Researcher: The target is the thiamine biosynthesis protein ThiS from Vibrionaceae: MTTTTAIQIRVNDKPVEIPADDTTLSALLTQLAMPLDATAVALNDEIVARSAWDATVLSAGDRIALFQAIAGG

The starting antibody Fv, numbered sequentially along each chain, is: VH: QVQLVQSGAEVKKPGASVKVSCKASGYTFEKYYMNWMRQAPGQGLEWMGWIHLYLGLATYADKFQGRVTFTLDTSISTAYMELSRLRSDDTAVYYCARGITPDDFYRNNSAIWGQGTLVTVSS VL: DVVMTQSPLSLPVTLGQPASISCRSSQSVLDSDGKNYLHWYLQKPGQSPQLLIYLASNRASGVPDRFSGSGSGTDFTLKISRVEAEDVGVYYCMQGLHVPYTFGQGTKLEIK

Predicted complex (target, then binder):
């Protein structure tokens, strides 16, 4: 008996499941179809720069905040 | 069959607000996002923003920031667009639109459009 | 904002003849995933817009094969191999990579 494993995280206080075989922030944002050049990300209340998204691995129970990245002006 | 049905035409005075509804039928509402566009009479299309139907996260074009709000009522599969402090150049047909499948979501395209809602702003 | 520039803005065509519409973006719409986030819509008179081509070259379901899209990066073309009466309307290109998403000015295709 084989099941697909997933971890559960919270995104903007909503439960989201992601496949355990790719748990990066980049994979999450792709799964949610976020516009990458207009999205800001906080992981457990700390901002994660876009340059670190590919290397940032999520764990079950992580809290992710997504919001519109607003340019000054 | 997926359809988007919008509320009827509105006539408003400058300074008022308008709220346009967009009801989805025949499908699971929360697996998609909803785009909002407008088209002034005889003019081209303008993207106003979108809202993620599960997360409720809205992204607004800078031009509308501070005047437009997107909201959801998931119990009736309905998205709303509210535009405040109306002025005459807000006269337009307003459209809601979304993709055909959940994975069309990442393609940033809109394949299913509502019928449009004419909003006229005049003194 | 990414400016999408279409040419021509008015396109009178004889029935059965080919038509071609150009769309240029002020920034590349080619993403790191290798896809061009460039879409084409047709708005027939009195109707809502309808998707014709997505991701530069893919025909949407139900779109006749006389419509084709090509291009990459900043330069894109929509071609109609033989114009039919039902093709009348305004054609828009749209980029879906950079927020705010933006449309070209539109190309009004008419039968002359």
């Amino acid at each position: 008996m084989t099941t697909t494993t997933a971890i559960q995280i919270r995104v903007n206080d909503k439960p989201v499941e992601i496949p355990a075989d790719d748990t990066t922030l980049s994979a999450l944002l792709t799964q949610l179809a976020m516009p990458l050049d207009a999205t800001a990300v906080a992981l457990n209340d700390e901002i994660v720069a876009r340059s670190a998204w590919d290397a940032t691995v999520l764990s079950a129970g992580d809290r992710i905040a997504l919001f519109q990245a607003i340019a000054g002006g | 069959q997926v359809q988007l049905v919008q509320s009827g035409a509105e006539v408003k005075k400058p300074g008022a607000s308008v709220k346009v509804s967009c009801k989805a039928s025949g499908y699971t509402f929360e697996k998609y996002y909803m785009n909002w566009m407008r088209q002034a009479p005889g003019q081209g299309l303008e993207w106003m923003g979108w809202i993620h139907l599960y997360l409720g996260l809205a992204t607004y074009a800078d031009k509308f920031q501070g005047r437009v709000t997107f909201t959801l009522d998931t119990s009736i599969s309905t998205a709303y667009m509210e535009l405040s402090r109306l002025r005459s150049d807000d006269t337009a047909v307003y459209y809601c639109a979304r993709g055909i499948t959940p994975d069309d979501f990442y393609r940033n395209n809109s394949a299913i459009w509502g019928q449009g809602t004419l909003v006229t702003v005049s003194s | 904002d990414v400016v999408m520039t279409q040419s021509p803005l008015s396109l009178p065509v004889t029935l059965g003849q080919p038509a071609s519409i150009s769309c240029r973006s002020s920034q590349s719409v080619l993403d790191s995933d290798g896809k061009n986030y460039l879409h084409w819509y047709l708005q027939k008179p009195g109707q809502s817009p309808q998707l014709l081509i997505y991701l530069a070259s893919n025909r949407a379901s139900g779109v006749p094969d006389r419509f084709s899209g090509s291009g990459s990066g900043t330069d894109f073309t929509l071609k109609i191999s033989r114009v039919e009466a039902e093709d009348v309307g305004v054609y828009y290109c749209m980029q879906g990579l950079h927020v705010p998403y933006t449309f070209g000015q539109g190309t009004k295709l008419e039968i002359k």

Modeller: All structures and outcomes here are computed predictions, plausible but unverified by measurement.

Researcher: The first mutation is H:L57->Y in CDR-H2, with H: marking the binder's heavy chain and L: its light chain. The leucine rests against target M34, L66 and F67. Is this a gain or a loss for binding?

Modeller: A predicted gain, so it becomes the working design. Tyrosine keeps those contacts and hydrogen-bonds to target T39 and the backbone of F67 and Q68, while H:L55 picks up target L32. The ring probably suits the hydrophobic patch while carrying a hydroxyl to its polar edge.

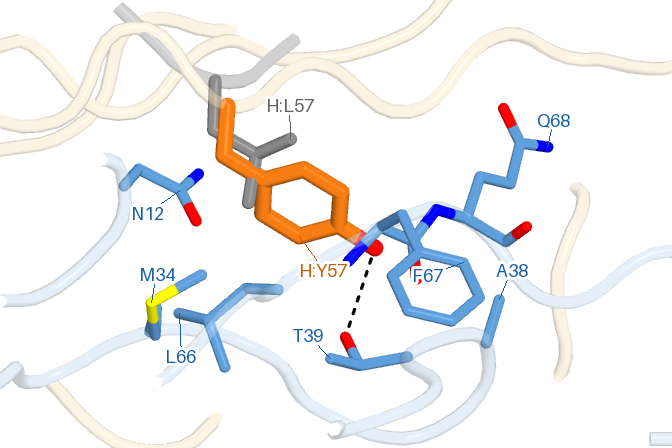
H:L57->Y with target M34, T39, L66, F67 and Q68, showing the old side chain in gray, the new in orange and target residues in blue. These views use one predicted model apiece and draw its polar contacts as dashes; the discussion ignores those that don't recur across predictions.

Researcher: Next come H:Y106->K and L:H98->Y together. H:Y106 in CDR-H3 has no lasting target contact, and L:H98 in CDR-L3 only grazes target D37. What are they likely to do to binding?

Modeller: Little is expected to change, and the working design stays. The lysine finds no steady partner, and the tyrosine remains at the fringe of target D37. Both side chains seem too peripheral to matter much.

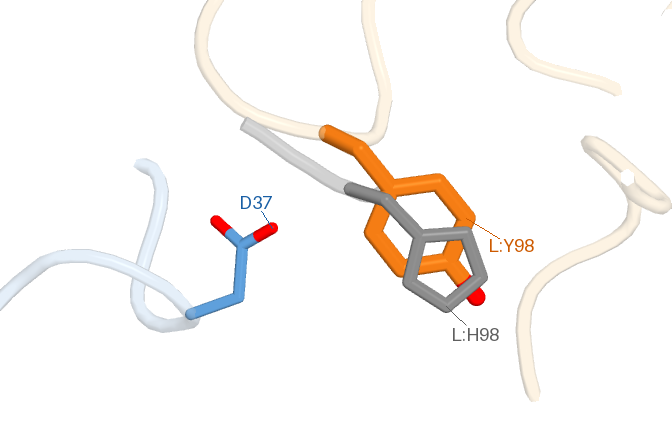
L:H98->Y beside target D37.

Researcher: H:H52 in CDR-H2 lies against target M34. Could H:H52->M boost binding?

Modeller: No, it is predicted to reduce binding. The mutant cannot be placed reliably on the target, so its contacts are unknown. Perhaps the site needs histidine's compact, polar ring, which flexible methionine cannot imitate.

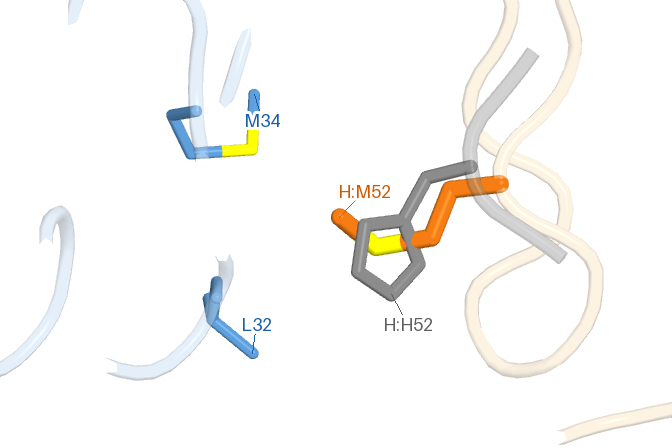
H:H52->M with target L32 and M34.

Researcher: H:T59, also in CDR-H2, touches target Q68. Does H:T59->N enhance binding?

Modeller: Yes, in the prediction, and this mutant becomes the working design. Asparagine still touches target Q68, while H:Y57 stops packing against that residue. An amide may be a good neighbour for glutamine, but the contacts do not explain the gain.

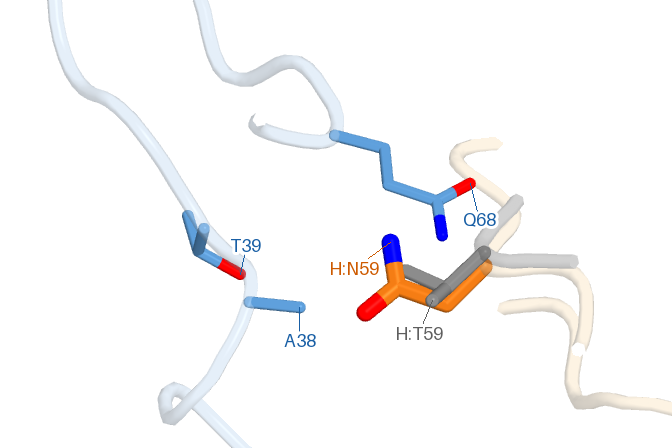
H:T59->N with target A38, T39 and Q68.

Researcher: H:Y57 now sits against target M34, T39, L66 and F67, hydrogen-bonding to T39 and the F67 backbone. True or false: the H:Y57->I mutant binds less tightly than the working design.

Modeller: True, it is modelled to bind far less tightly. Isoleucine keeps the three hydrophobic partners but makes neither hydrogen bond, the likely cause. Nearby, target Q68 trades a hydrogen bond with H:Q65 for one with H:N59.

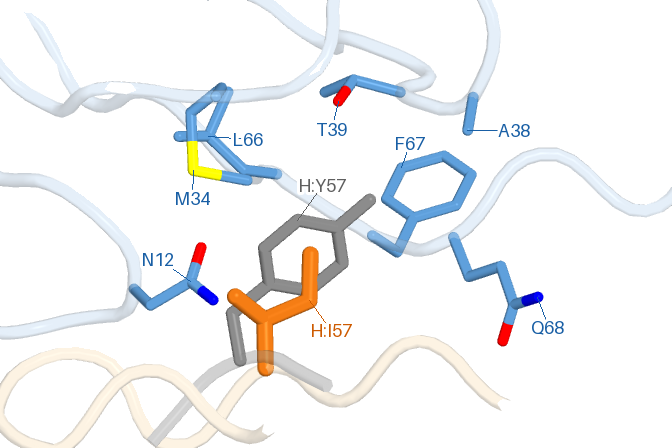
H:Y57->I with target M34, T39, L66 and F67.

Researcher: H:W50 in CDR-H2 covers target M34 and P35. Is H:W50->Y something I'd regret ordering?

Modeller: Probably, as predicted binding gets worse. Tyrosine touches target P35 and hydrogen-bonds to its backbone, but leaves M34. H:Y57 also loses its bond to the target F67 backbone, and contacts around target Q68 rearrange. Tryptophan's broad ring seems worth more than the new hydrogen bond.

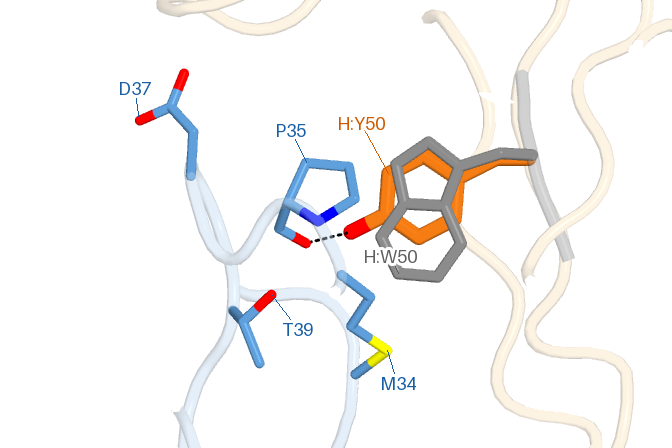
H:W50->Y with target M34, P35, D37 and T39.

Researcher: Now H:W50->Y, over target M34 and P35, is paired with H:L55->A. That CDR-H2 leucine nestles among target V11, K14 and L32. Gain or loss, in your view?

Modeller: A large predicted loss, with no dependable bound arrangement. Since H:W50->Y alone costs less, the alanine appears to add damage, probably by removing nonpolar bulk from that patch.

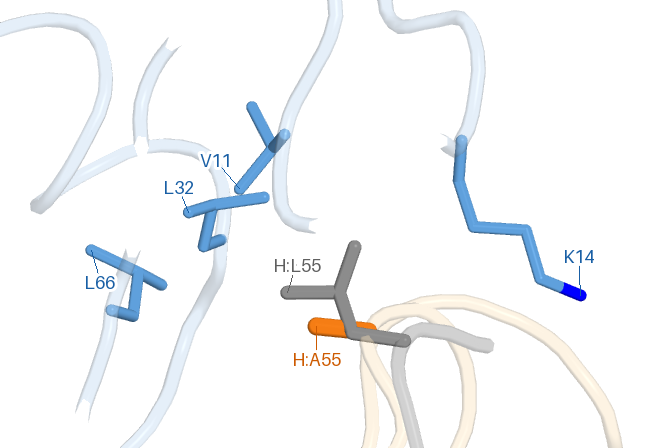
H:L55->A, laid onto the earlier design's pose, with target V11, K14, L32 and L66.

Researcher: H:L55->F replaces that same leucine, and comes with H:A58->D, where the CDR-H2 alanine just brushes target Q68. What's the pair likely to do?

Modeller: It is expected to diminish binding sharply. The docking is too uncertain to read contacts from. A bulkier ring, a new negative charge or both could be responsible, and this mutant cannot separate them.

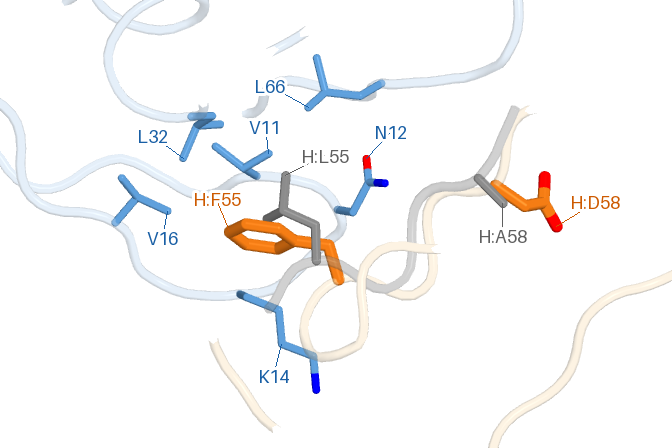
H:L55->F and H:A58->D with target V11, K14, V16, L32 and L66.

Researcher: Could H:Y57->L boost binding? It restores the original leucine where tyrosine bonds to target T39 and the F67 backbone.

Modeller: No, computed binding falls steeply. Leucine still meets target M34, L66 and F67, but both bonds vanish, as does the one between H:Q65 and target Q68. As with isoleucine, hydrophobic contact alone seems a poor substitute.

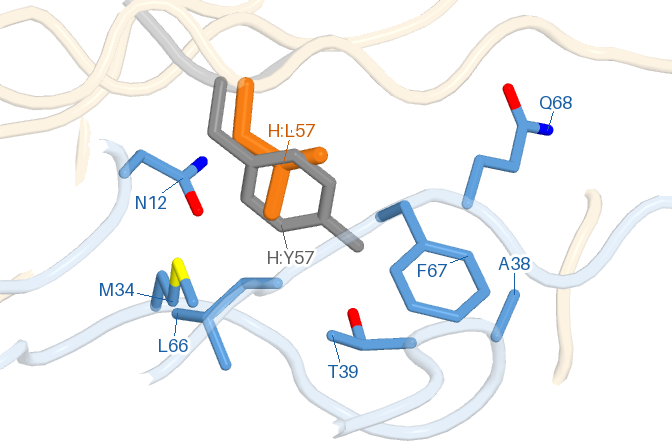
H:Y57->L with target M34, T39, L66 and F67.

Researcher: Back at H:A58, which hardly reaches target Q68, does H:A58->S enhance binding?

Modeller: No, predicted binding is about the same, so alanine stays. Serine is just as marginal to target Q68, though H:N108 gains contact with target P35. A small side chain appears to be tolerated here.

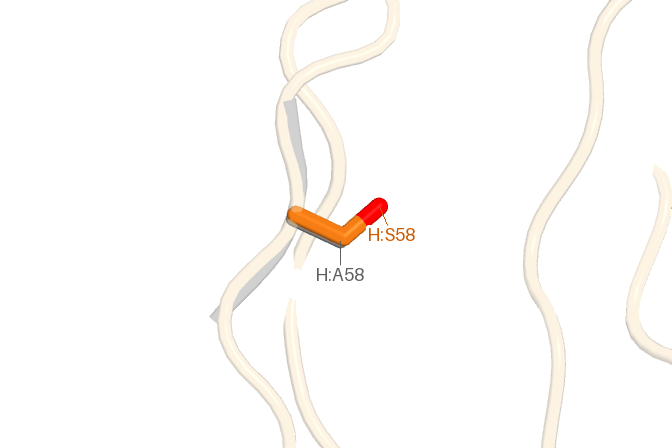
H:A58->S, with no target residue near enough to draw.

Researcher: H:N59 leans on target Q68. True or false: H:N59->S loosens binding.

Modeller: True, and by a wide predicted margin. Serine scarcely reaches target Q68, and renewed contact between H:Y57 and that residue, including a backbone hydrogen bond, does not compensate. With threonine also behind asparagine, the longer amide may fit this spot better than a short hydroxyl side chain.

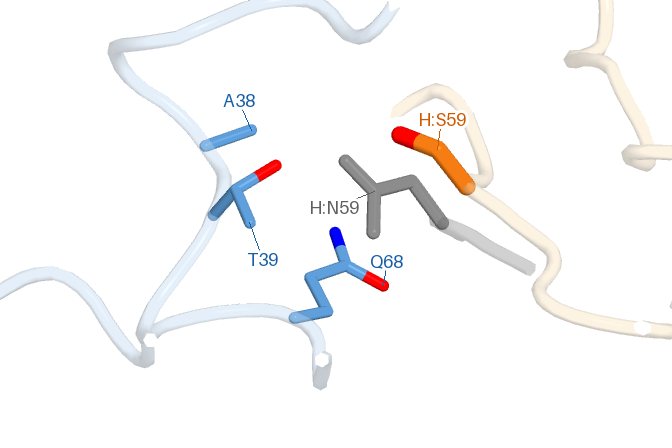
H:N59->S with target A38, T39 and Q68.

Researcher: Would I regret ordering H:Y54->W with H:Y57->M? H:Y54 in CDR-H2 lies along target K14 and hydrogen-bonds to the P15 backbone, while H:Y57 holds target M34, T39, L66 and F67.

Modeller: Probably, since modelled binding gets much worse. No trustworthy complex emerges. Each mutation removes a tyrosine hydroxyl, which may cost hydrogen bonds, but neither can be blamed individually.

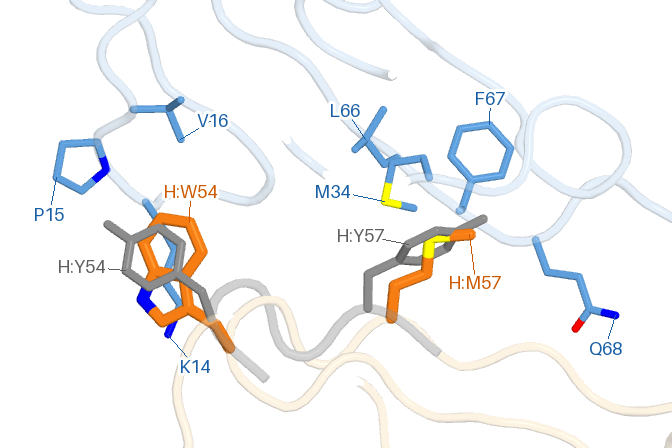
H:Y54->W and H:Y57->M with target K14, P15, M34, L66 and F67.

Researcher: L:Y101 in CDR-L3 contacts target P35 and hydrogen-bonds to D37. Is L:Y101->S a gain or a loss?

Modeller: A heavy loss, by the prediction. Serine holds no stable target contact, and H:Q65 loses its bond to target Q68. Serine has a hydroxyl too, but presumably lacks the reach and packing surface that the ring provides.

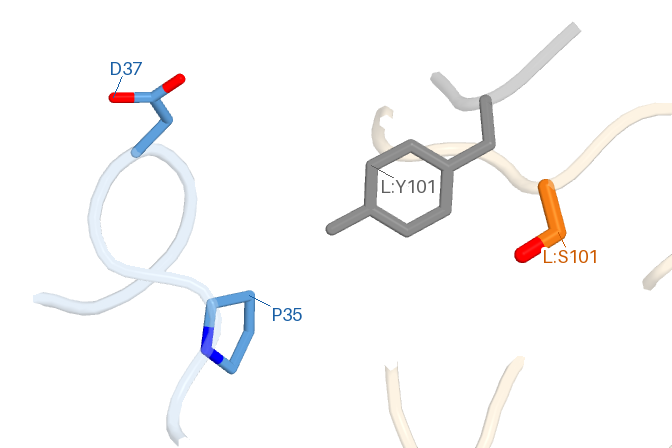
L:Y101->S with target P35 and D37.

Researcher: What's H:Y57->D likely to do, given the tyrosine's two hydrogen bonds and its seat on target M34, L66 and F67?

Modeller: It is predicted to weaken binding greatly, leaving no clear placement on the target. Aspartate is short and charged, and stripping its water beside those nonpolar residues is probably costly.

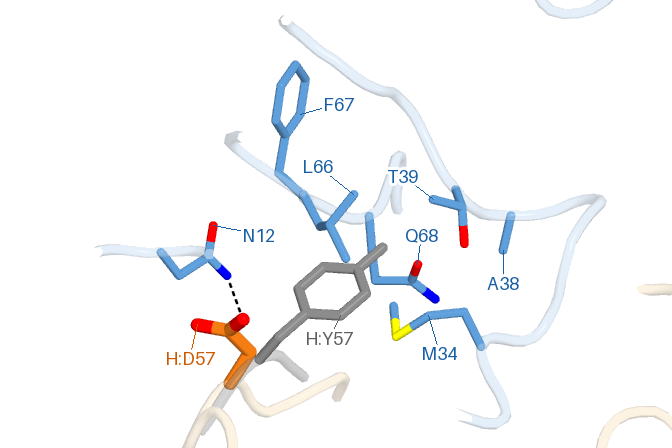
H:Y57->D with target M34, T39, L66 and F67.

Researcher: Could H:L55->F alone boost binding, where leucine meets target V11, K14 and L32?

Modeller: No, modelled binding drops. Phenylalanine keeps those partners and adds target V16 and M34, while H:Y57 and H:N59 gain contacts with target Q68. The contacts do not explain the drop, though the ring may fit awkwardly. The larger loss with H:A58->D included suggests that the aspartate adds harm in that pair.

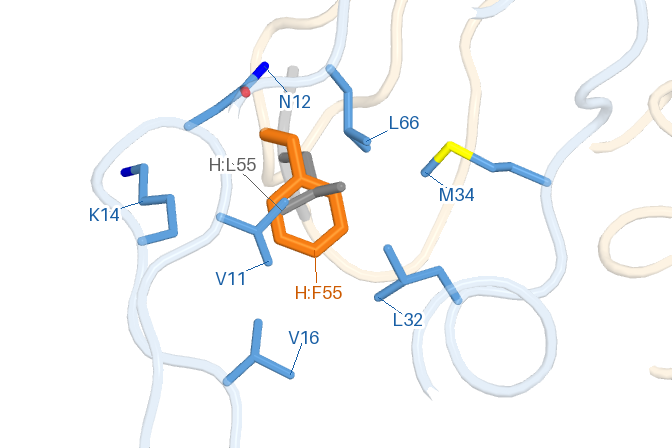
H:L55->F with target V11, K14, V16, L32 and M34.

Researcher: L:L97 and L:H98 in CDR-L3 both only skim target D37. Does L:L97->Y with L:H98->K enhance binding?

Modeller: Yes, predicted binding improves greatly, making this the working design. Both new residues still only skim target D37, but L:Y101 now packs against it, and H:Q65 loses its bond to target Q68. Lysine's positive charge may complement the aspartate, or the loop may settle differently. These small contact changes do not account for so large a gain, and neither mutation can take the credit alone.

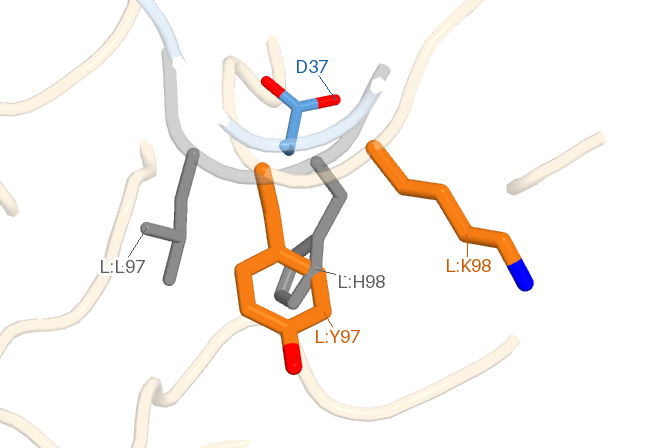
L:L97->Y and L:H98->K beside target D37.

Researcher: Which design comes out best overall?

Modeller: The one carrying H:L57->Y, H:T59->N, L:L97->Y and L:H98->K. It has a confidently modelled interface and is predicted to bind far better than the start: VH: QVQLVQSGAEVKKPGASVKVSCKASGYTFEKYYMNWMRQAPGQGLEWMGWIHLYLGYANYADKFQGRVTFTLDTSISTAYMELSRLRSDDTAVYYCARGITPDDFYRNNSAIWGQGTLVTVSS VL: DVVMTQSPLSLPVTLGQPASISCRSSQSVLDSDGKNYLHWYLQKPGQSPQLLIYLASNRASGVPDRFSGSGSGTDFTLKISRVEAEDVGVYYCMQGYKVPYTFGQGTKLEIK

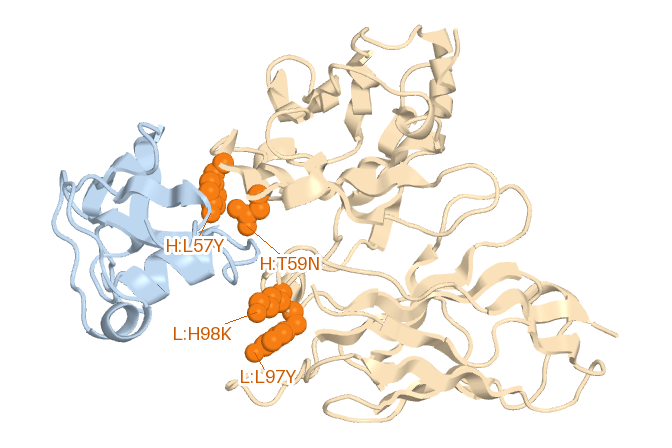
The whole final complex, with the target pale blue, the binder pale orange and side chains that differ from the start as orange spheres.

Researcher: So what does this target want from a binder?

Modeller: The predictions favor an interface centred on CDR-H2. The clearest preference is tyrosine at H:57, covering target M34, L66 and F67 while hydrogen-bonding to T39 and the F67 backbone. They also favor broad tryptophan at H:50 over target M34 and P35, histidine at H:52 by target L32 and M34, medium-sized leucine at H:55, and asparagine at H:59 against target Q68. H:Y33 and H:Y54 make contacts too, but neither is mutated alone.

Around target D37, they favor tyrosine at L:101 and the pairing of L:Y97 with L:K98. They argue against aliphatic or acidic residues at H:57, serine at H:59 or L:101, and probably aspartate at H:58. At H:55, added bulk is disfavored even though it touches more of the target, and shrinking to alanine appears unhelpful too.